# Nanobody design against the molybdenum cofactor biosynthesis protein MoaD

The target is MoaD from an unclassified gammaproteobacterium, a small sulfur carrier in molybdenum cofactor biosynthesis. The site is a β-sheet face carrying Trp, Tyr and Ile side chains, bordered by an acidic loop, short helices and the C-terminal tail. All structures and binding outcomes here are computed predictions, and none comes from an assay.

Target sequence: MSTVTVWIPPALRGFVDGAHEMKVEASDVSSALAAVGRDHAGFLNRVLAPDGTLRPLVNIYVDEDNIRELQGLETPLADGRSVAIIPAIAGG

Starting nanobody (VHH): QVQLAETGGGLVQPGGARTLSCAASESISSFFVMGWYRQAPGKPRELVAEIKSSGRTNYGDSLKGRFTISRDNAANTVNLQMNNLAPEDTALYYCNAILNYRDDAGSYWGQGTQVTVSS

Predicted structure:
């Protein structure tokens, strides 16, 4: 288990009571998302498809690396890593 | 306030090539990530390619190595070289930039440039 910071983009903050970030204990990306979604079920529905895969218009970065370049949702997390969730939704 | 301007779209024959360019109104050297998305009629927008400030790249699954993203920090542009184009590549192509993901106003999109592949 590692302590990581999950950065919440403005578009998703309504699902996490307005939080800009959440510190969670997680060993990989999927467990970090589950930790955020433990008390915020709507959050997971915006990030994951019903089959549990990452939605195509959602990018997740561990520090600078897109998890699609790594091990996807199973990408392991070290202590102090940042997990940024960035939906690819055009604002205008 | 970053402005992004896409150029290079147009009509191209199947098998052809085209380079899209995205010019930014500010220096891109420290941007977190810049990239290209596309949206075909009636389909959701999808990632085509992205490039980080480090130069590392990531490509959408369906592109089969036909597309190459690059950045030119001196010109403040990010370019998408598209080769062996097929009708399925017909879409509106959008430039995207993320300056700092911790900044609420740090995500920007261009207006898009149309690429149409037809004989």
């Amino acid at each position: 288990m590692s302590t990581v910071t999950v950065w919440i983009p403005p578009a998703l903050r309504g699902f996490v009571d307005g939080a800009h970030e959440m510190k969670v204990e997680a060993s990989d990306v999927s467990s970090a998302l589950a930790a955020v979604g433990r008390d915020h079920a709507g959050f997971l529905n915006r990030v994951l498809a019903p089959d549990g895969t990452l939605r195509p218009l959602v990018n997740i970065y561990v520090d600078e690396d897109n998890i699609r370049e790594l091990q996807g949702l199973e990408t392991p997390l070290a202590d102090g890593r940042s997990v940024a969730i960035i939906p690819a939704i055009a604002g205008g | 306030q970053v402005q992004l301007a896409e150029t290079g779209g147009g009509l191209v024959q199947p098998g052809g090539a085209r380079t899209l360019s995205c010019a930014a109104s500010e220096s891109i050297s420290s941007f977190f990530v810049m990239g290209w998305y596309r949206q075909a009629p009636g389909k959701p927008r999808e990632l085509v390619a992205e490039i980080k400030s480090s130069g590392r790249t990531n490509y959408g699954d369906s592109l089969k190595g036909r597309f190459t993203i690059s950045r030119d920090n001196a010109a403040n542009t990010v370019n998408l070289q598209m080769n062996n184009l097929a009708p399925e590549d017909t879409a509106l192509y959008y430039c995207n930039a993320i300056l700092n993901y911790r900044d609420d106003a740090g995500s920007y999109w261009g207006q898009g440039t149309q690429v149409t592949v037809s004989s």

Residues are numbered sequentially along each chain, not by an antibody scheme. In the starting model, the binder's Phe32 in CDR1 and Ile98 and Tyr101 in CDR3 lie on the sheet around the target's Ile86. CDR2 faces the target's stretch from Tyr61 to Glu69, while framework residues Tyr37 and Trp109 meet the target's tail near Ala88. A script chooses the mutations, and each variant is built on and compared with the incumbent, the best design so far.

## CDR2 and the acidic loop

With Arg56 to Trp and Asn58 to Leu in place, the binder is predicted to bind worse. In the starting design, Arg56 forms salt bridges with the target's Asp65 and Glu69, and Asn58 rests against the target's Asn66 and Glu69. The variant has no reliable pose. Placing hydrophobic side chains against a charged, polar surface is a plausible cause, though the two mutations cannot be judged separately.

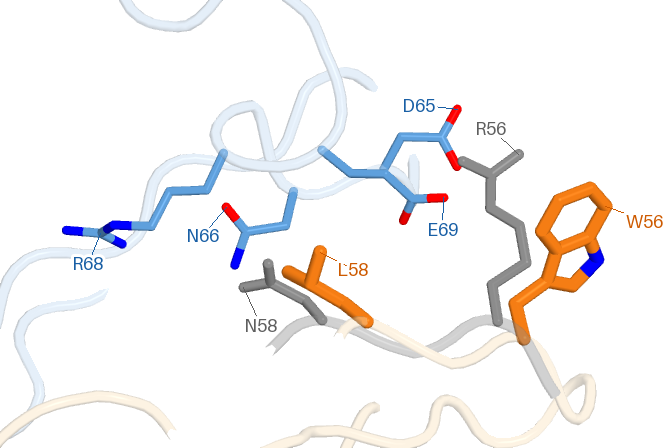
Arg56 to Trp and Asn58 to Leu near the target's Asp65, Asn66, Arg68 and Glu69, with old side chains in gray, new ones in orange and target residues in blue. Only one of the repeated predictions is pictured each time, with dashes for its possible hydrogen bonds; the discussion ignores those that don't recur across predictions.

If Lys52 to Asn is introduced, the predicted verdict is a large improvement. Lys52 forms a salt bridge with the target's Glu69, whereas Asn52 hydrogen bonds to the backbone of the target's Glu64. The binder's Glu50 no longer sits close to the like charge of Glu69, and its Arg45 gains contact with the target's Ala90, although its Arg102 leaves the target's Trp7. A short amide anchored to the backbone may seat CDR2 better than a flexible lysine does. This variant becomes the incumbent.

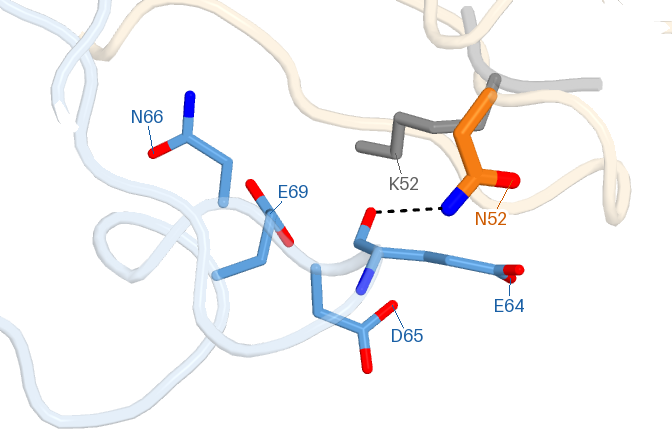
Lys52 to Asn beside the target's Glu64, Asp65, Asn66 and Glu69.

## The sheet face under CDR1 and CDR3

Modeled next is Phe32 to Leu, which appears to impair binding severely. Phe32 lies against the target's Tyr61, Glu64 and Ile86, and with leucine the complex cannot be placed with confidence. Leucine is still hydrophobic, so the loss suggests that this spot needs the breadth of a flat ring.

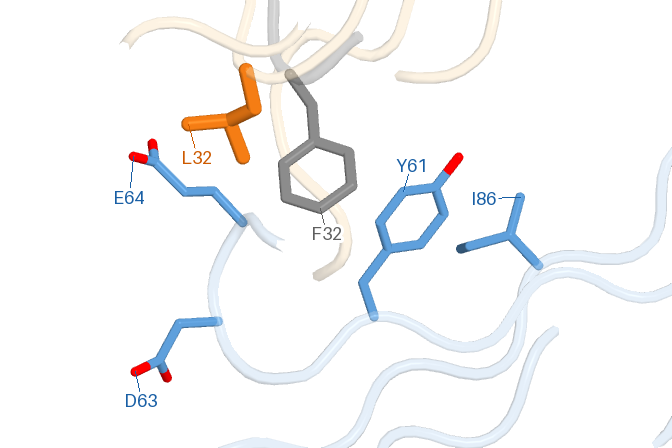
Phe32 to Leu among the target's Tyr61, Asp63, Glu64 and Ile86.

Phe32 to Trp makes predicted binding much weaker. The indole keeps the phenylalanine's partners, reaches the target's Asp63 and Ala84, and hydrogen bonds to the Asp63 backbone. Other binder residues gain contact with the target's Tyr61 and Glu64, but Tyr101 loses the target's Ile86 and Arg102 loses its hydrogen bond to the target's Ser82. The larger ring may displace CDR3, so that added contacts come at the expense of overall fit.

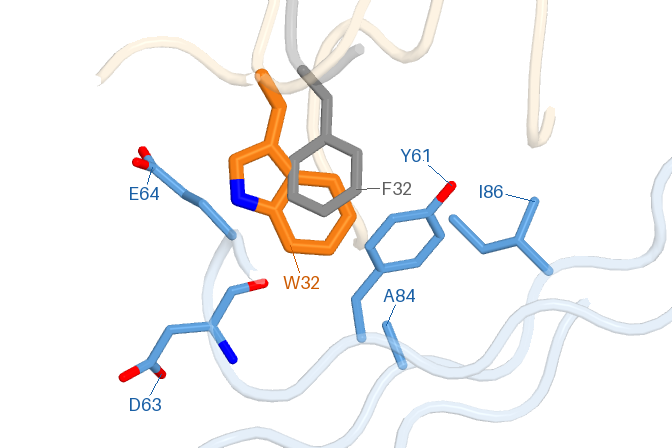
Phe32 to Trp with the target's Tyr61, Asp63, Glu64, Ala84 and Ile86.

With Tyr101 to Ser, the binder is expected to bind worse. Tyr101 covers the target's Trp7, Ala84 and Ile86, while serine only grazes the first two. The binder's Arg102 also loses its bond to the target's Ser82. Its Phe32, Val33 and Asn52 gain contacts, but these apparently do not make up for uncovering a hydrophobic patch.

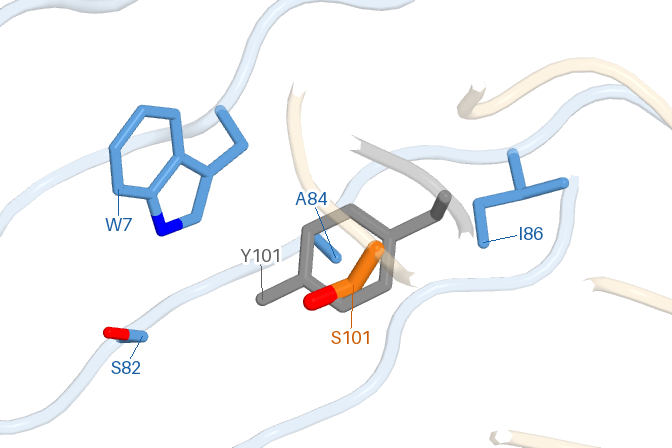
Tyr101 to Ser over the target's Trp7, Ser82, Ala84 and Ile86.

For Arg102 to Ser, the computed verdict is a large impairment. In the incumbent, Arg102 hydrogen bonds to the target's Ser82, and the serine variant yields no dependable pose. That contact alone hardly explains so large an effect. The arginine's reach or charge may help position CDR3 along the edge of the sheet.

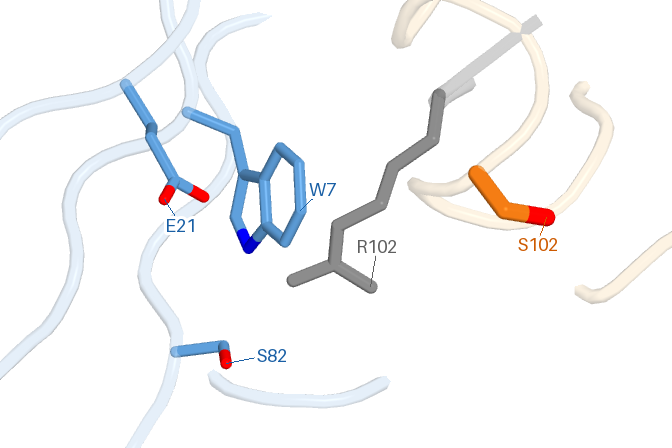
Arg102 to Ser near the target's Trp7, Glu21 and Ser82.

Tyr59 to Gln together with Tyr101 to Trp appears in the model to impair binding. The binder's Tyr59, in CDR2, makes a backbone hydrogen bond to the target's Glu69, which Gln59 scarcely reaches. Trp101 lies on the target's Trp7, Ser82 and Ala84 but misses Ile86, and the binder's Arg102 loses its bond to Ser82. Despite added contacts from the binder's Phe32 and Val33, the pair is a net loss, and either mutation could be responsible.

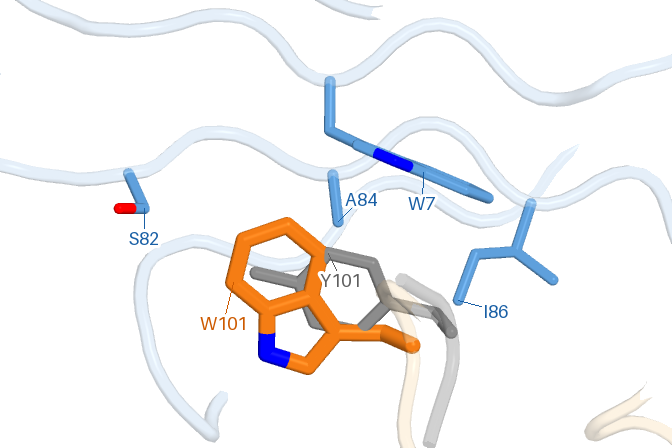
Tyr101 to Trp against the target's Trp7, Ser82, Ala84 and Ile86.

Ile98 to Val with Ser107 to Asn makes predicted binding stronger. Valine keeps the isoleucine's contact with the target's Ile86. Ser107 only brushes the target's Ile89, and Asn107 lies just as lightly by Ile86 and Pro87. The binder's Arg102 trades its bond to the target's Ser82 for packing on Trp7, so that particular bond seems dispensable. These small shifts do not clearly explain the gain or assign it to either mutation. Both carry forward in the new incumbent.

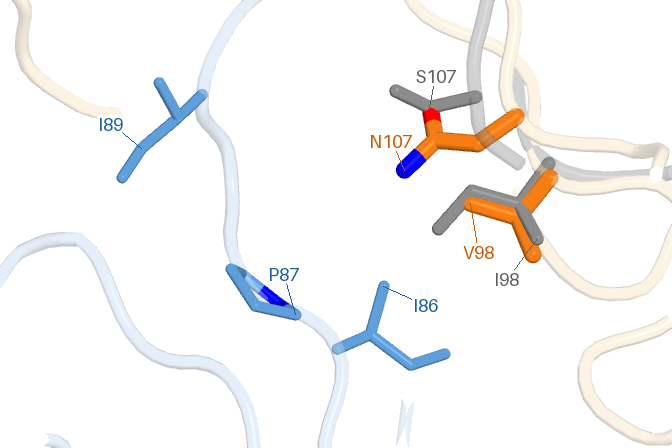
Ile98 to Val and Ser107 to Asn beside the target's Ile86, Pro87 and Ile89.

## The polar contacts and aromatic core

With Ser54 to Met and Arg56 to Ile, the binder is predicted to bind far worse. Ser54 hydrogen bonds to the target's Glu64, and Arg56 lies along the target's Asp65 and forms a salt bridge with it. Neither replacement can offer those polar interactions, and no convincing pose emerges. As in the earlier variant that changes Arg56, hydrophobic residues seem poorly suited to the acidic loop, but again the arginine is not changed alone.

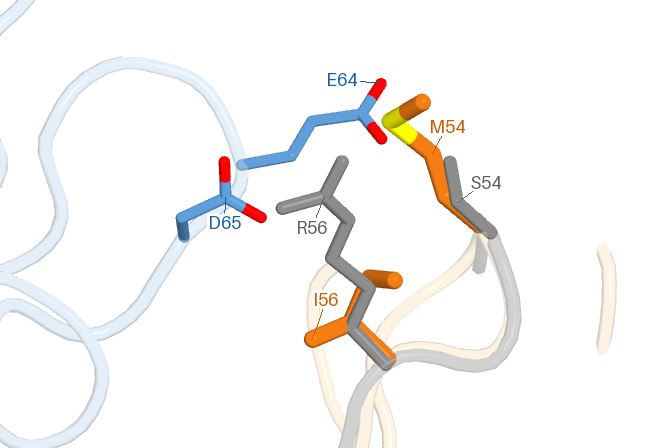
Ser54 to Met and Arg56 to Ile, laid onto the earlier design's pose beside the target's Glu64 and Asp65.

If Glu50 to Phe and Tyr101 to His are introduced, the predicted result is a large impairment. Glu50 hydrogen bonds to the target's Tyr61 and Asn66, which phenylalanine cannot do. Histidine offers a smaller, more polar ring than Tyr101 to the target's Trp7, Ala84 and Ile86. The pose becomes uncertain, and the damage could come from either position or both.

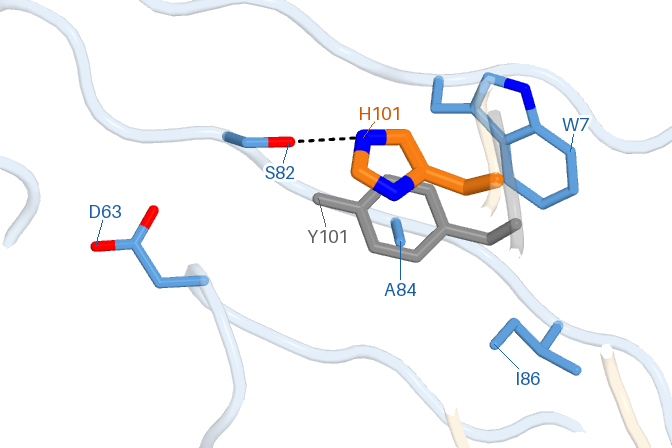
Tyr101 to His near the target's Trp7, Asp63, Ser82, Ala84 and Ile86.

The next model carries Glu50 to Arg alone, and it appears to impair binding greatly. Arginine loses the glutamate's hydrogen bonds and makes only glancing contact with the target's Asn59, Tyr61 and Asn66. The binder's Arg56 and Asn58 also lose their packing on the target's Asp65 and Asn66, respectively. Although the neighboring loop is acidic, this position seems to need a hydrogen bond acceptor more than a positive charge.

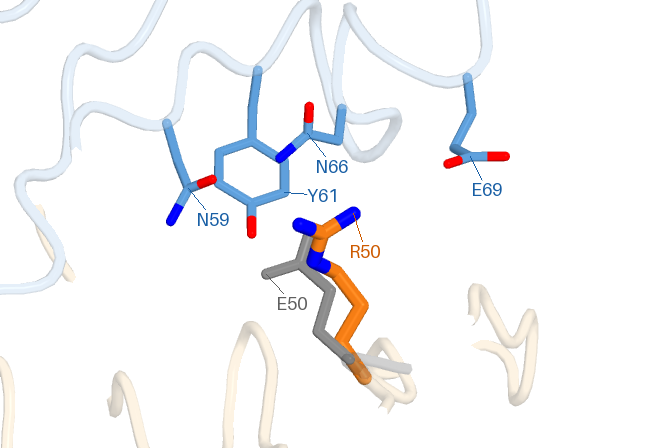
Glu50 to Arg among the target's Asn59, Tyr61, Asn66 and Glu69.

Tyr101 to Trp, this time by itself, makes computed binding much weaker. Tryptophan keeps the tyrosine's contacts with the target's Trp7, Ala84 and Ile86, adds Ser82, and makes a backbone hydrogen bond to Trp7. The contacts do not explain the loss. Alongside the serine result, it suggests that tyrosine has the size and shape that suit this patch.

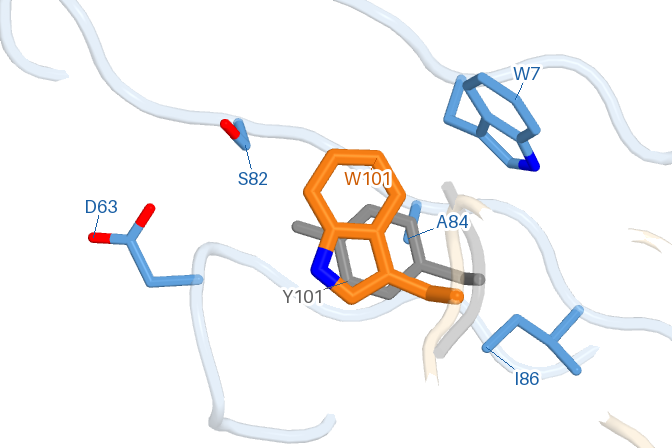
Tyr101 to Trp with the target's Trp7, Asp63, Ser82, Ala84 and Ile86.

With Phe32 to Asn in place, the binder is expected to bind far worse. A small polar amide replaces the ring that rests on the target's Tyr61, Glu64 and Ile86, and the model cannot settle on a pose. Leucine, tryptophan and asparagine all fare badly here, which points to a close fit for phenylalanine.

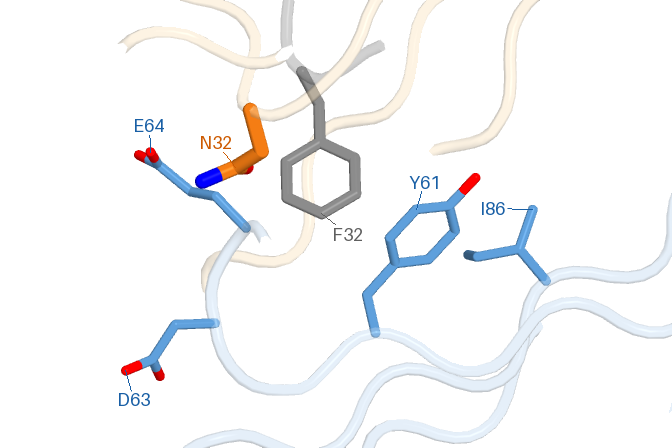
Phe32 to Asn near the target's Tyr61, Asp63, Glu64 and Ile86.

## The flanking helices and loops

For Asn58 to Tyr with Asp103 to Glu, the predicted verdict is improvement. Asn58 contacts the target's Asn66 and Glu69, while Tyr58 lies against Arg68 and Glu69 in the short helix. The binder's Glu50 now packs against the target's Asn66, and its Arg102 returns from the target's Trp7 to Ser82. Binder position 103 has no lasting target contact with either side chain. A tyrosine ring resting on long charged side chains is therefore the likelier source of the gain, though it is not tested alone. The variant becomes the incumbent, with both mutations.

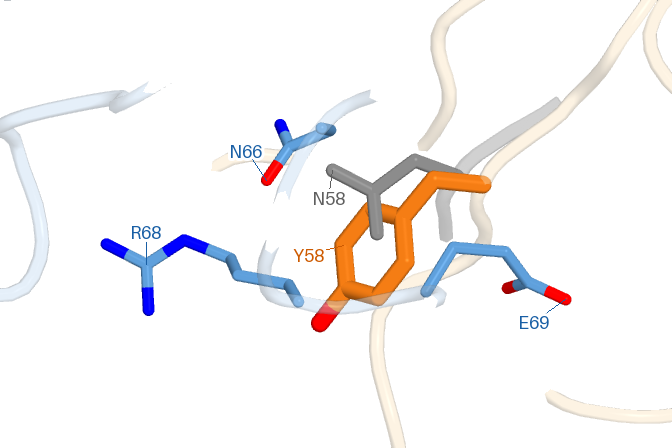
Asn58 to Tyr beside the target's Asn66, Arg68 and Glu69.

Ser53 to His combined with Asp104 to Glu appears in the model to impair binding. His53 rests on the target's Glu64, which Ser53 only skims. Glu104 preserves the aspartate's salt bridge with the target's Arg13 but loses its contact with Pro10. The binder's Arg56 gains a salt bridge with the target's Glu69, and its Arg102 gains contact with the target's Trp7. The longer acid may fit less snugly against the helix, but the histidine could also be the cause.

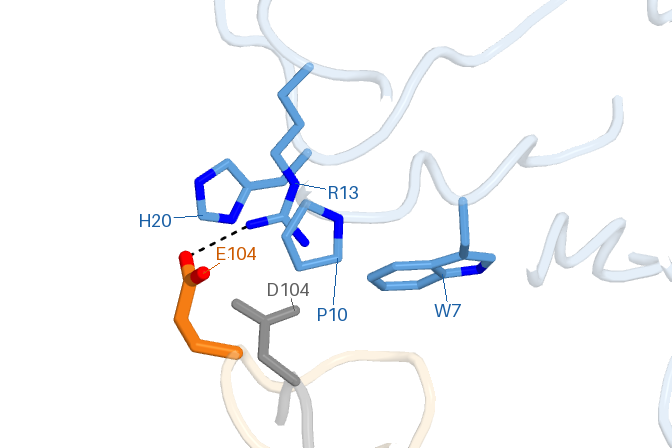
Asp104 to Glu near the target's Trp7, Pro10, Arg13 and His20.

Asp104 to Ser with Asn107 to Ser makes predicted binding weaker. Ser104 gives up the salt bridge with the target's Arg13 and only just reaches Pro10. In this incumbent, Asn107 hydrogen bonds to the backbone of the target's Pro87, whereas Ser107 makes no persistent contact. The binder's Arg102 gains packing on the target's Trp7, but CDR3 loses polar anchors at both mutated positions, and either loss may account for the result.

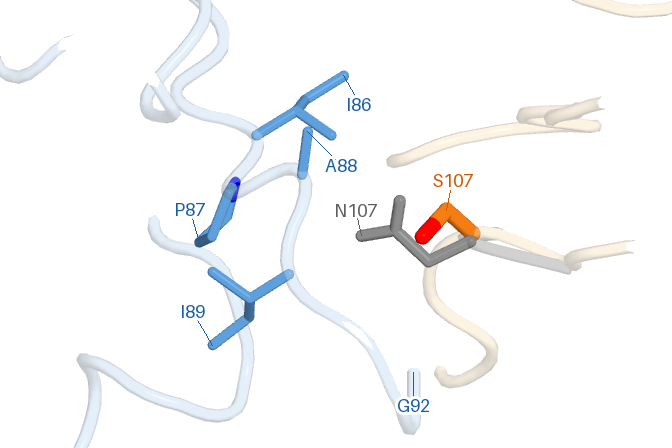
Asn107 to Ser beside the target's Ile86, Pro87, Ala88, Ile89 and Gly92.

With Asn52 to Lys and Val98 to Ile, both returns to starting residues, the binder is predicted to bind far worse. Lys52 packs against the target's Glu64 and regains the salt bridge with Glu69, but loses the backbone hydrogen bond. The binder's Glu50 is again close to Glu69, and its Arg56 and Asp104 lose packing on the target's Asp65 and Pro10, respectively. Ile98 touches the target's Ile86 much as valine does. The earlier single mutation at position 52 makes lysine the main suspect, although isoleucine may contribute.

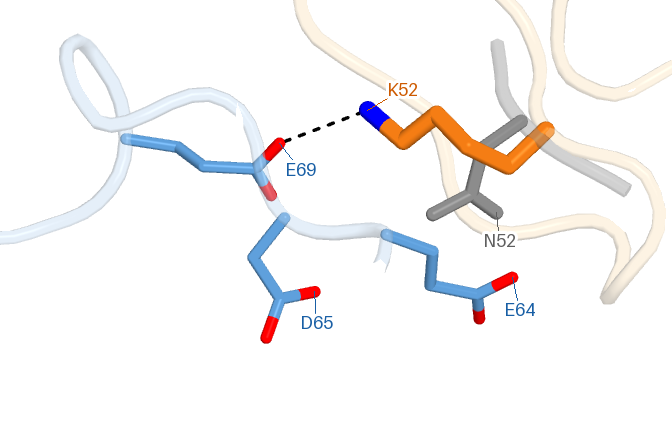
Asn52 to Lys beside the target's Glu64, Asp65 and Glu69.

## The whole interface

The best design overall carries Lys52 to Asn, Asn58 to Tyr, Ile98 to Val, Asp103 to Glu and Ser107 to Asn. It is predicted to bind far better than the starting nanobody, and its interface is modeled with confidence.

Final sequence: QVQLAETGGGLVQPGGARTLSCAASESISSFFVMGWYRQAPGKPRELVAEINSSGRTYYGDSLKGRFTISRDNAANTVNLQMNNLAPEDTALYYCNAVLNYREDAGNYWGQGTQVTVSS

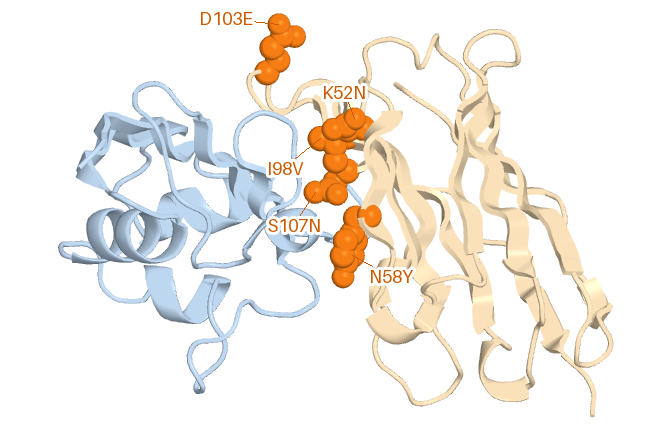
The final complex, with the target in pale blue, the binder in pale orange and the side chains that differ from the start as orange spheres.

## What MoaD wants from a binder

On the sheet, the predictions favor closely sized aromatics: Phe32 against the target's Tyr61 and Ile86, and Tyr101 across the target's Trp7, Ala84 and Ile86. Smaller residues and tryptophan both fare worse. Beside them, the models favor keeping Arg102, whether it meets the target's Trp7 or Ser82. Framework residues Tyr37 and Trp109 contact the target's tail in both the starting and final designs, but are untested.

Along the acidic loop, the predictions favor specific hydrogen bonds over simple charge matching. The clearest cases are Glu50, bonded to the target's Tyr61 and Asn66, and Asn52, bonded to the target's Glu64 backbone. Support for the other positions comes only from paired mutations. It favors Ser54 and Arg56 facing the target's Glu64 and Asp65, Tyr58 on its Arg68 and Glu69, Val98 on its Ile86, Asp104 at its Pro10 and Arg13, and Asn107 by its Pro87.

The predictions argue against arginine at binder position 50, lysine at 52, hydrophobic replacements for the binder's Ser54 and Arg56, and enlarging the central aromatics merely to add contacts.